Q: The target is a putative beta-lactamase-inhibitor-like PepSY-like domain-containing protein from the Bacteroidota/Chlorobiota group.

Target sequence: MVAKTDEKNVPAKVVSALTSKYPKAHHVKWDKEKGNKYEATFRDADRKHSILFEADGTIVETEVSIPVEELPETVRQYVAKNYRSQNITEAAKITDIAGVVTYEAEVGGKDLLFDVSGNPLPGSR

Starting nanobody, numbered sequentially like the target: QVQLVEYGGGSVQAGGYLRLSCVASGSIDDNFVLGWYRQAPGKERELVASISYSGITYYADSVKGRFTISRDNAKNTVYLQMNSLKPEDTAVYYCAAFDLLLPFVEYWGQGTQVTVSS

A model of the two together, with the target as the first chain:
């Protein structure tokens, strides 16, 4: 369950973790996630970012928008083969707390997930 | 700037063990993931194991149960204990550091050779 929240309701450690690394972030929005987590979505340097934090400022997961051409070729080939006549409209790189990368491609209004080898992943995103 | 230096590579017989270490110098904060990658001749570099500042680990399936990653945050050092080594573990092993908050900030060591003879 995701609920929008004002920055004033976000733990100071979480806000500090964001602002120290992204002092020029703009259009910052905060959402409170279940499990006492906080998600920031914002723009910086023409990219969309999403960062999920624990309340103590620990990073759980990061997401950054990427140009479609930066997706692995295997991902682009998978979409071309399995979603004919549809284009990838957005792409993102998702990194978990251990540095494991997942790619996201938006096709037909749905978010498809892939590992670094281009294998499709079952996703709830 | 961050510099990464690997130690502990070498040659060993199958079934043997090696312990790699990597010392990071420069500014590493608690947002950095440290890890080990490897690249065998003619293959793409692959993630072997990684560890967050708080100790959350990842292992590639090919090394689970045989390799153990650990880090000493006070010394900015990451270790890879490699047990039950197989010839297919032969590769150049690279230490890496990635900033989770700044996803385009990454640092790599020069690599250390590990050779496992049958």
């Amino acid at each position: 369950m995701v609920a929008k929240t004002d920055e004033k309701n976000v733990p100071a450690k979480v806000v500090s973790a964001l602002t120290s690394k992204y002092p020029k972030a703009h259009h910052v929005k905060w959402d409170k996630e279940k499990g006492n987590k906080y998600e920031a979505t914002f723009r910086d340097a023409d990219r969309k970012h999403s960062i999920l934090f624990e309340a103590d400022g620990t990073i759980v997961e990061t997401e950054v928008s990427i140009p479609v051409e930066e997706l692995p070729e295997t991902v682009r080939q998978y979409v071309a083969k399995n979603y004919r006549s549809q284009n990838i409209t957005e792409a993102a790189k998702i990194t978990d707390i251990a540095g494991v990368v997942t790619y996201e491609a938006e096709v037909g209004g749905k978010d498809l997930l892939f590992d670094v080898s281009g294998n499709p992943l079952p996703g709830s995103r | 700037q961050v510099q990464l230096v690997e130690y502990g590579g070498g040659s060993v017989q199958a079934g043997g063990y090696l312990r790699l270490s990597c010392v990071a110098s420069g500014s590493i904060d608690d947002n950095f993931v440290l890890g080990w990658y490897r690249q065998a001749p003619g293959k793409e570099r692959e993630l072997v194991a990684s560890i967050s500042y708080s100790g959350i680990t990842y292992y590639a399936d090919s090394v689970k149960g045989r390799f153990t990653i650990s880090r000493d945050n006070a010394k900015n050092t990451v270790y890879l204990q490699m047990n039950s080594l197989k010839p297919e573990d032969t590769a150049v092993y690279y230490c890496a550091a990635f900033d989770l908050l700044l996803p385009f900030v990454e640092y790599w060591g020069q690599g250390t050779q590990v050779t496992v003879s049958s």

A: All structures and binding outcomes here are computed predictions, with no assay behind them.

Q: The first trial makes the binder replacements T57A and L102P. T57 grazes target A98, while L102 rests against target K21 and Y22. What happens?

A: The pair is predicted to be tolerated, with about the same affinity, so the starting design remains the parent, the best design so far. The pose shifts: A57 has no lasting contact, P102 meets target V64, and binder D30 takes over D29's salt bridge to target K21. The new contacts may offset those lost.

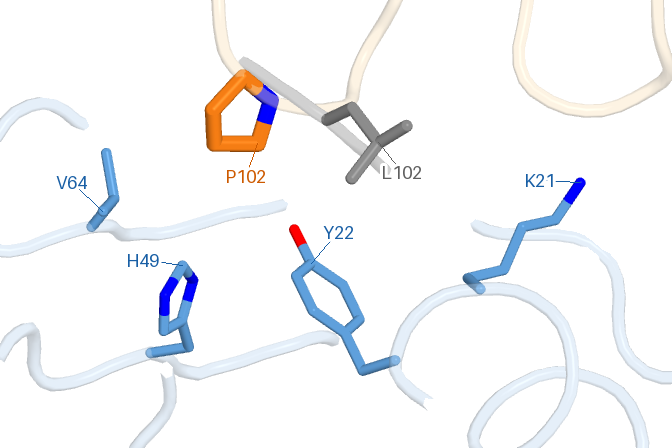
L102P near target K21, Y22 and V64, with the old side chain gray, the new one orange and target residues blue. The close-ups each come from a single predicted structure, whose polar contacts are dashed; the text goes by what most predictions agree on, which may be fewer bonds.

Q: What about S52Q with L101F? S52 touches target I97. L101 nestles among target K21, I51, F53 and I59, and its backbone hydrogen-bonds to target Y22.

A: They are expected to reduce affinity sharply, and the binder cannot be placed reliably. A rigid ring may fit leucine's hydrophobic niche poorly, though the longer glutamine could also be responsible.

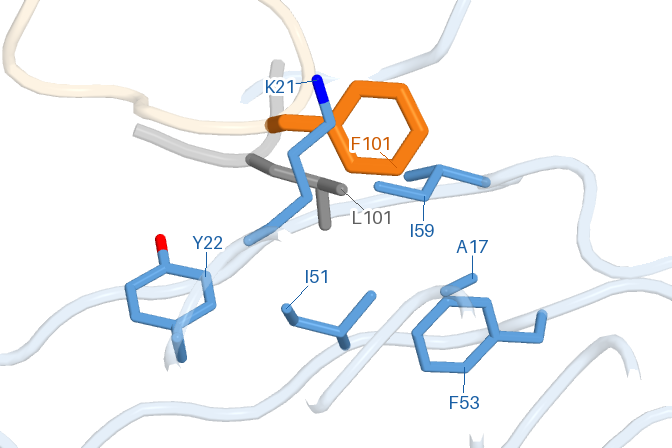
L101F amid target K21, Y22, I51, F53 and I59.

Q: Next come N31D, V105P and E106P. Only N31 has a steady partner, target I59.

A: This set is predicted to be very damaging, leaving the binding mode uncertain. Aspartate brings charge beside a hydrophobic residue, and consecutive prolines could distort CDR3.

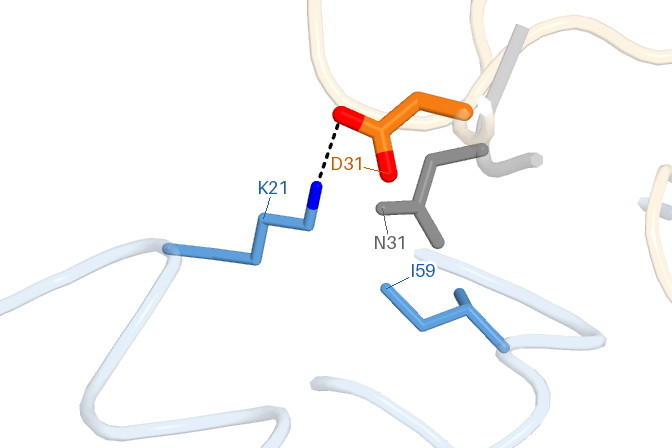
N31D beside target K21 and I59.

Q: And I28L with E106D, where neither original residue holds a lasting target contact?

A: Conservative as they look, they are expected to reduce affinity greatly. No dependable pose emerges, and the contacts do not explain why.

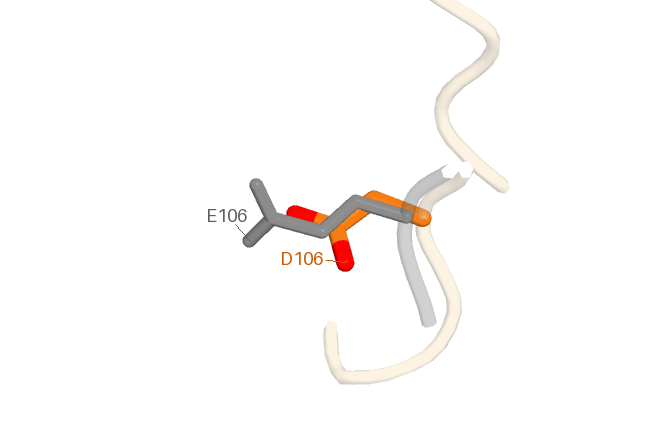
E106D laid onto the parent's pose, with no target residue near enough to draw.

Q: How do S52L, L100M and L101Y fare? S52 and L100 touch target I97, L100 also reaches target I59, and L101 fills the niche by target F53.

A: The prediction is severely damaging, with no trustworthy placement. Again an aromatic at 101 accompanies a larger residue at 52, so crowding at either site is plausible.

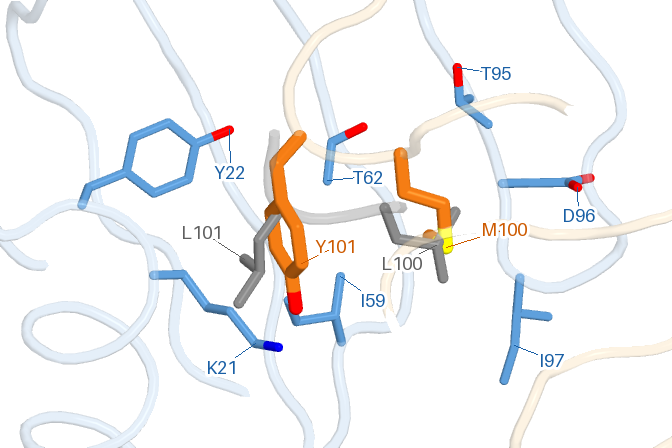
L101Y and L100M near target K21, Y22, I59 and I97.

Q: D29 forms a salt bridge with target K21, and L102 covers that lysine and target Y22. What do D29N and L102S do?

A: Together they are expected to reduce affinity steeply, and the complex becomes uncertain. Removing both charge pairing and nonpolar cover around that lysine may be the cause.

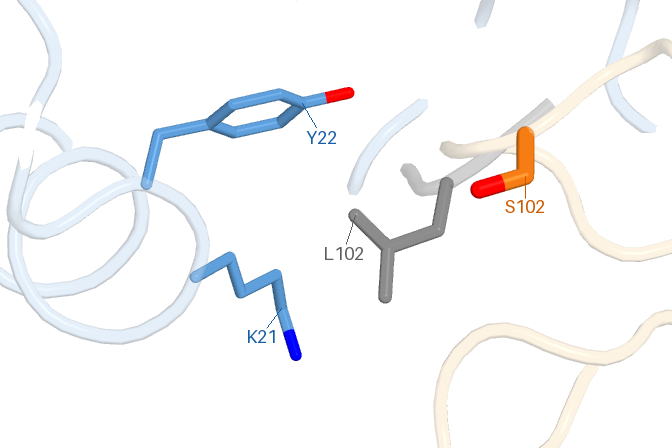
L102S beside target K21 and Y22.

Q: Consider S50N with F104L. Binder S50 hydrogen-bonds to the backbone of target A98, and F104 lies against target R47 and V64.

A: This pair is expected to enhance affinity greatly and becomes the parent. N50 bonds to the backbones of target A98 and G99, L104 keeps phenylalanine's partners, and binder E106 gains a salt bridge with target K93. The smaller leucine may let CDR3 settle better against the target's strands, but the trial does not separate the replacements.

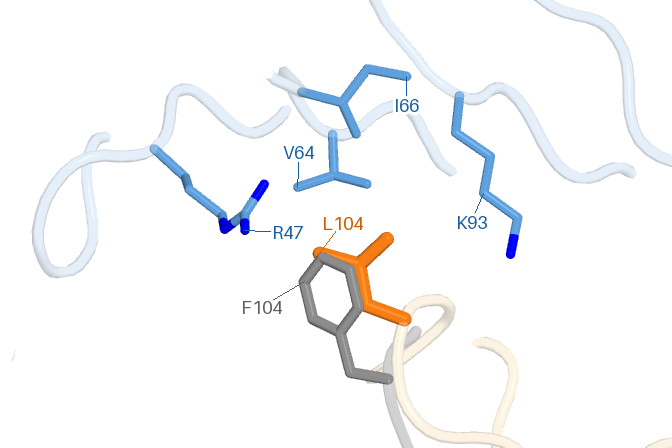
F104L among target R47, V64, I66 and K93.

Q: On that parent, what of T57P, Y58R and D99K? T57 brushes target A98, Y58 leans on target V100, and D99 pairs with target K21.

A: They are predicted to be highly damaging, and no pose is convincing. Lysine at 99 would face a like charge, while the other replacements could disturb CDR2.

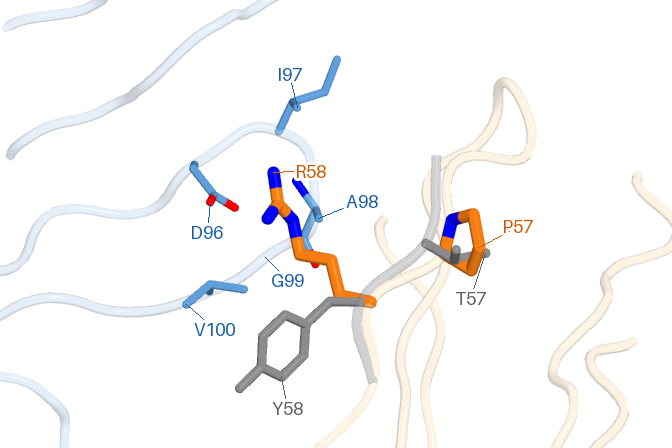
Y58R and T57P laid onto the parent's pose near target A98, G99 and V100.

Q: Then L102F and P103R? In this parent, L102 touches target Y22, and the backbone of P103 hydrogen-bonds to target K93.

A: Expected affinity is much reduced, with the binder's position unresolved. Arginine may be unwelcome between a lysine and hydrophobic target V64, although phenylalanine's part is unknown.

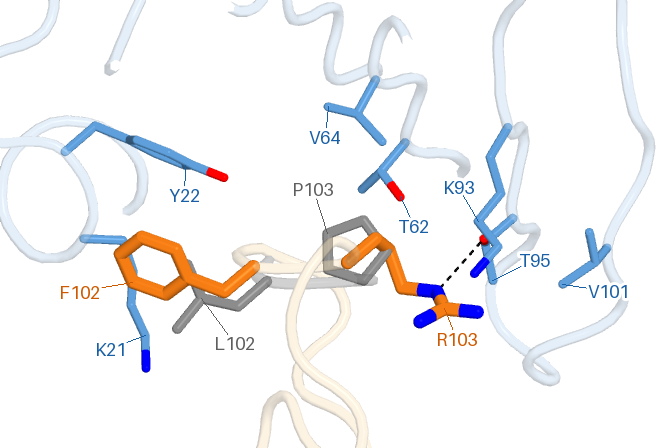
P103R and L102F near target Y22, V64, K93 and T95.

Q: D99G and L104Y alter the salt bridge to target K21 and the contact with target R47 and V64. What is the result?

A: A strongly damaging one is predicted, without a reliable complex. Glycine gives up the charge and loosens the loop, and tyrosine restores aromatic bulk at 104. Either could matter.

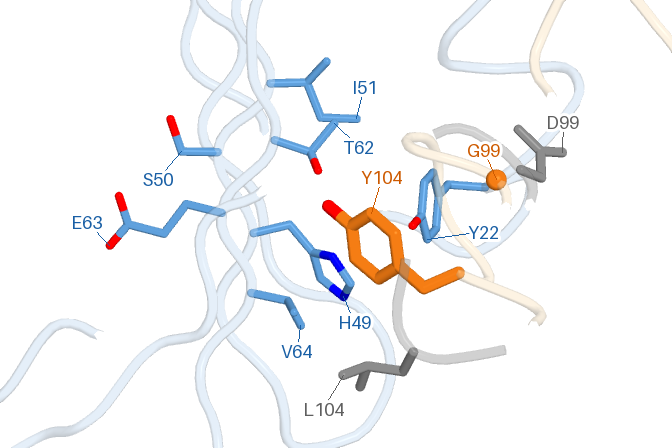
L104Y and D99G laid onto the parent's pose near target Y22, I51, T62 and V64.

Q: What about P103L with L104M? P103 has its backbone bond to target K93, and L104 touches target R47 and V64.

A: These are expected to reduce affinity markedly, and the pose is doubtful. Both positions stay hydrophobic, which suggests that side-chain shape matters here too.

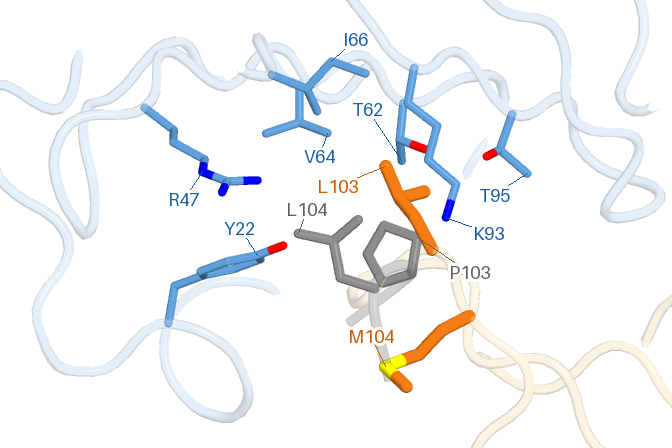
P103L and L104M near target R47, V64, I66 and K93.

Q: And D99R with L101N, replacing the partner of target K21 and the leucine beside target I51, F53 and I59?

A: The combination is predicted to be very damaging and gives no credible placement. Arginine would probably repel the lysine, and asparagine puts a polar amide into a largely nonpolar niche.

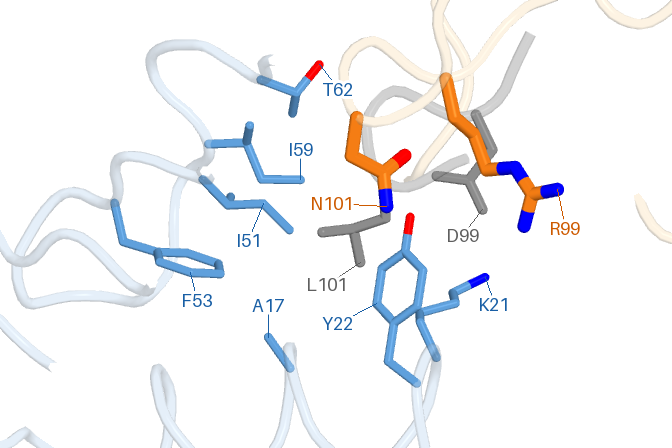
L101N and D99R laid onto the parent's pose near target K21, I51, F53 and I59.

Q: Y58E comes with L102F. The old residues touch target V100 and Y22, respectively.

A: Affinity is expected to be greatly reduced, although a pose does form. E58 still meets target V100 and F102 spans target K21 and Y22, but binder N50 loses its bond to target G99. A carboxylate is probably a poor substitute for a ring against valine.

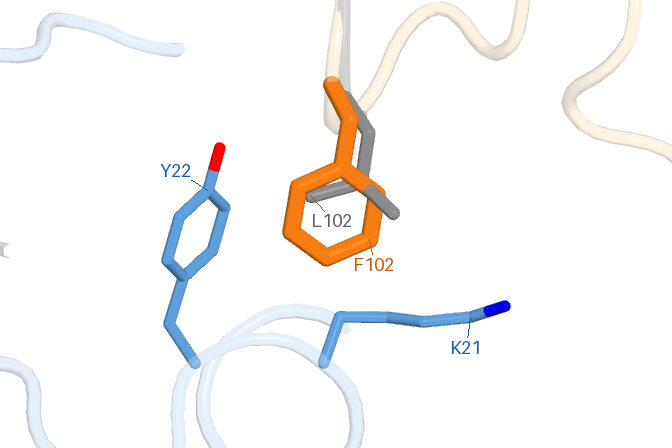
L102F beside target K21 and Y22.

Q: How about D30S and P103I? D30 has no steady partner, and P103 bonds through its backbone to target K93.

A: They are predicted to be advantageous and are carried forward. S30 stays clear of the target, while I103 keeps the backbone bond and adds packing with target T62, V64, K93, I94 and T95. Isoleucine's branched shape seems to suit this strand surface, though serine may contribute indirectly.

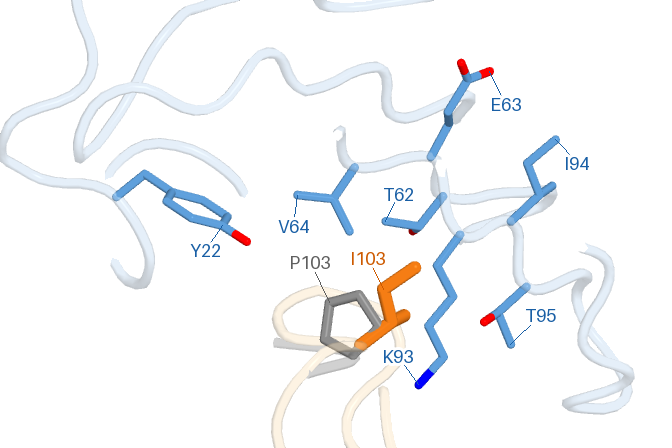
P103I among target T62, V64, K93, I94 and T95.

Q: Now N50S, L101M and L102F. N50 bonds to target A98 and G99, L101 occupies the niche by target F53, and L102 touches target Y22.

A: The set is expected to enhance affinity, making it the new parent. Binder S50 keeps only the bond to target A98. M101 trades target I51 for A17 on the helix, F102 covers target K21 and Y22, and L104 adds target I66 and K93. Flexible methionine may adapt to the niche. L102F also appeared in unfavorable trials, so its value may depend on the accompanying changes.

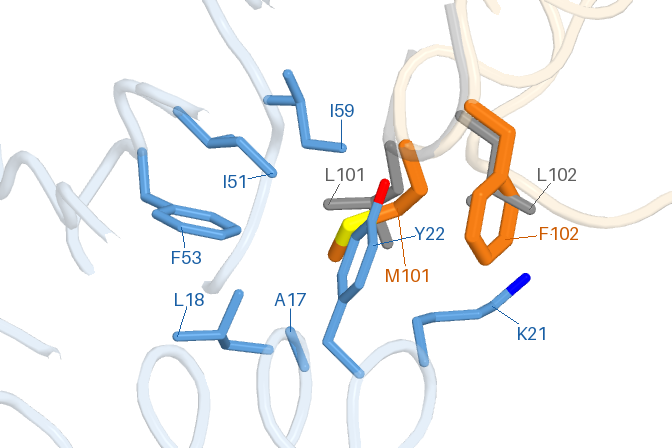
L101M and L102F near target A17, K21, Y22, F53 and I59.

Q: What do Y58K and L104S do? Y58 rests on target V100, and L104 now contacts target R47, V64, I66 and K93.

A: They are predicted to be severely damaging, with no well-defined pose. Serine is probably too small and polar to replace leucine's packing, and position 58 again trades its ring for a charge.

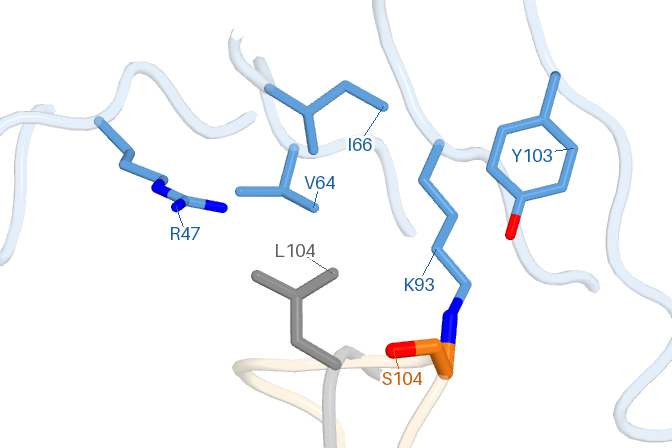
L104S near target R47, V64, I66 and K93.

Q: And T57A, F102S and I103M? T57 skims target A98, F102 covers target K21 and Y22, and I103 spans the strand surface around target V64 and K93.

A: Here affinity is expected to be much reduced. A57 and M103 keep their predecessors' partners, but S102 only grazes target Y22. Binder L100, M101 and L104 lose target T95, A17 and R47, respectively, despite some gains elsewhere. Losing the ring at 102 plausibly loosens CDR3's fit.

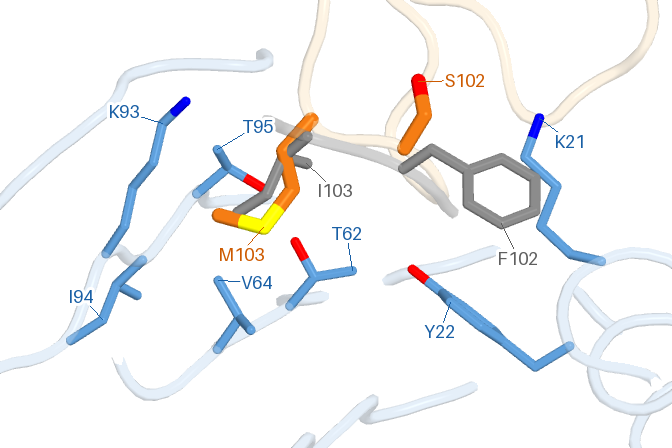
I103M and F102S near target K21, Y22, V64 and K93.

Q: What of S50K, I56F and F102R? Binder S50 bonds to target A98, I56 touches target I97, and F102 lies over target K21 and Y22.

A: The trio is predicted to be highly damaging. K50 bonds to the backbone of target G99 instead, F56 retains target I97, and R102 bonds to the backbone of target K21 while touching Y22. Binder S52, M101 and L104 lose target I97, A17 and K93, respectively. The new hydrogen bonds apparently cannot repay the lost packing.

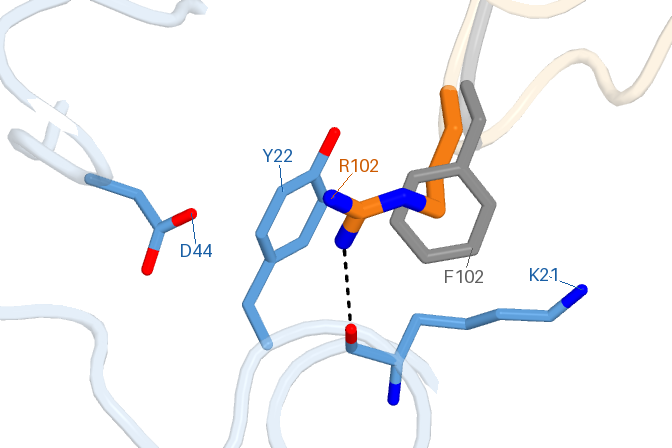
F102R near target K21, Y22 and D44.

Q: Which design is best overall?

A: The parent formed by N50S, L101M and L102F, whose predicted affinity is far above the start's. With position 50 back to serine, its net replacements are D30S, L101M, L102F, P103I and F104L.

Its sequence: QVQLVEYGGGSVQAGGYLRLSCVASGSIDSNFVLGWYRQAPGKERELVASISYSGITYYADSVKGRFTISRDNAKNTVYLQMNSLKPEDTAVYYCAAFDLMFILVEYWGQGTQVTVSS

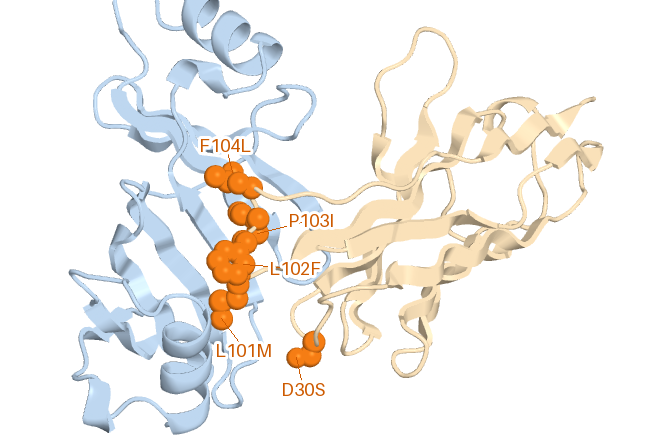
The whole final complex, with the target pale blue, the binder pale orange and side chains differing from the start as orange spheres.

Q: What does this target want from a binder?

A: The predictions favor a hydrophobic CDR3 stretch of the right shape: leucine at 100 against target I59 and I97, methionine or leucine at 101 by target F53, phenylalanine or leucine at 102 over target Y22, isoleucine at 103 along the strands, and leucine at 104 by target V64 and I66.

Around it, they favor acidic D29 and D99 facing target K21, and E106 facing target K93. At the target's 97–100 turn, serine or asparagine at binder 50 supplies backbone hydrogen bonding, while V33, S52, I56 and Y58 supply packing.

Designs fare poorly in the predictions when they lose the acid at 99, put a charge at 58, enlarge 52, place an aromatic at 101, or bring serine, asparagine or arginine into 101–104. Since replacements always come in groups, these preferences remain inferences.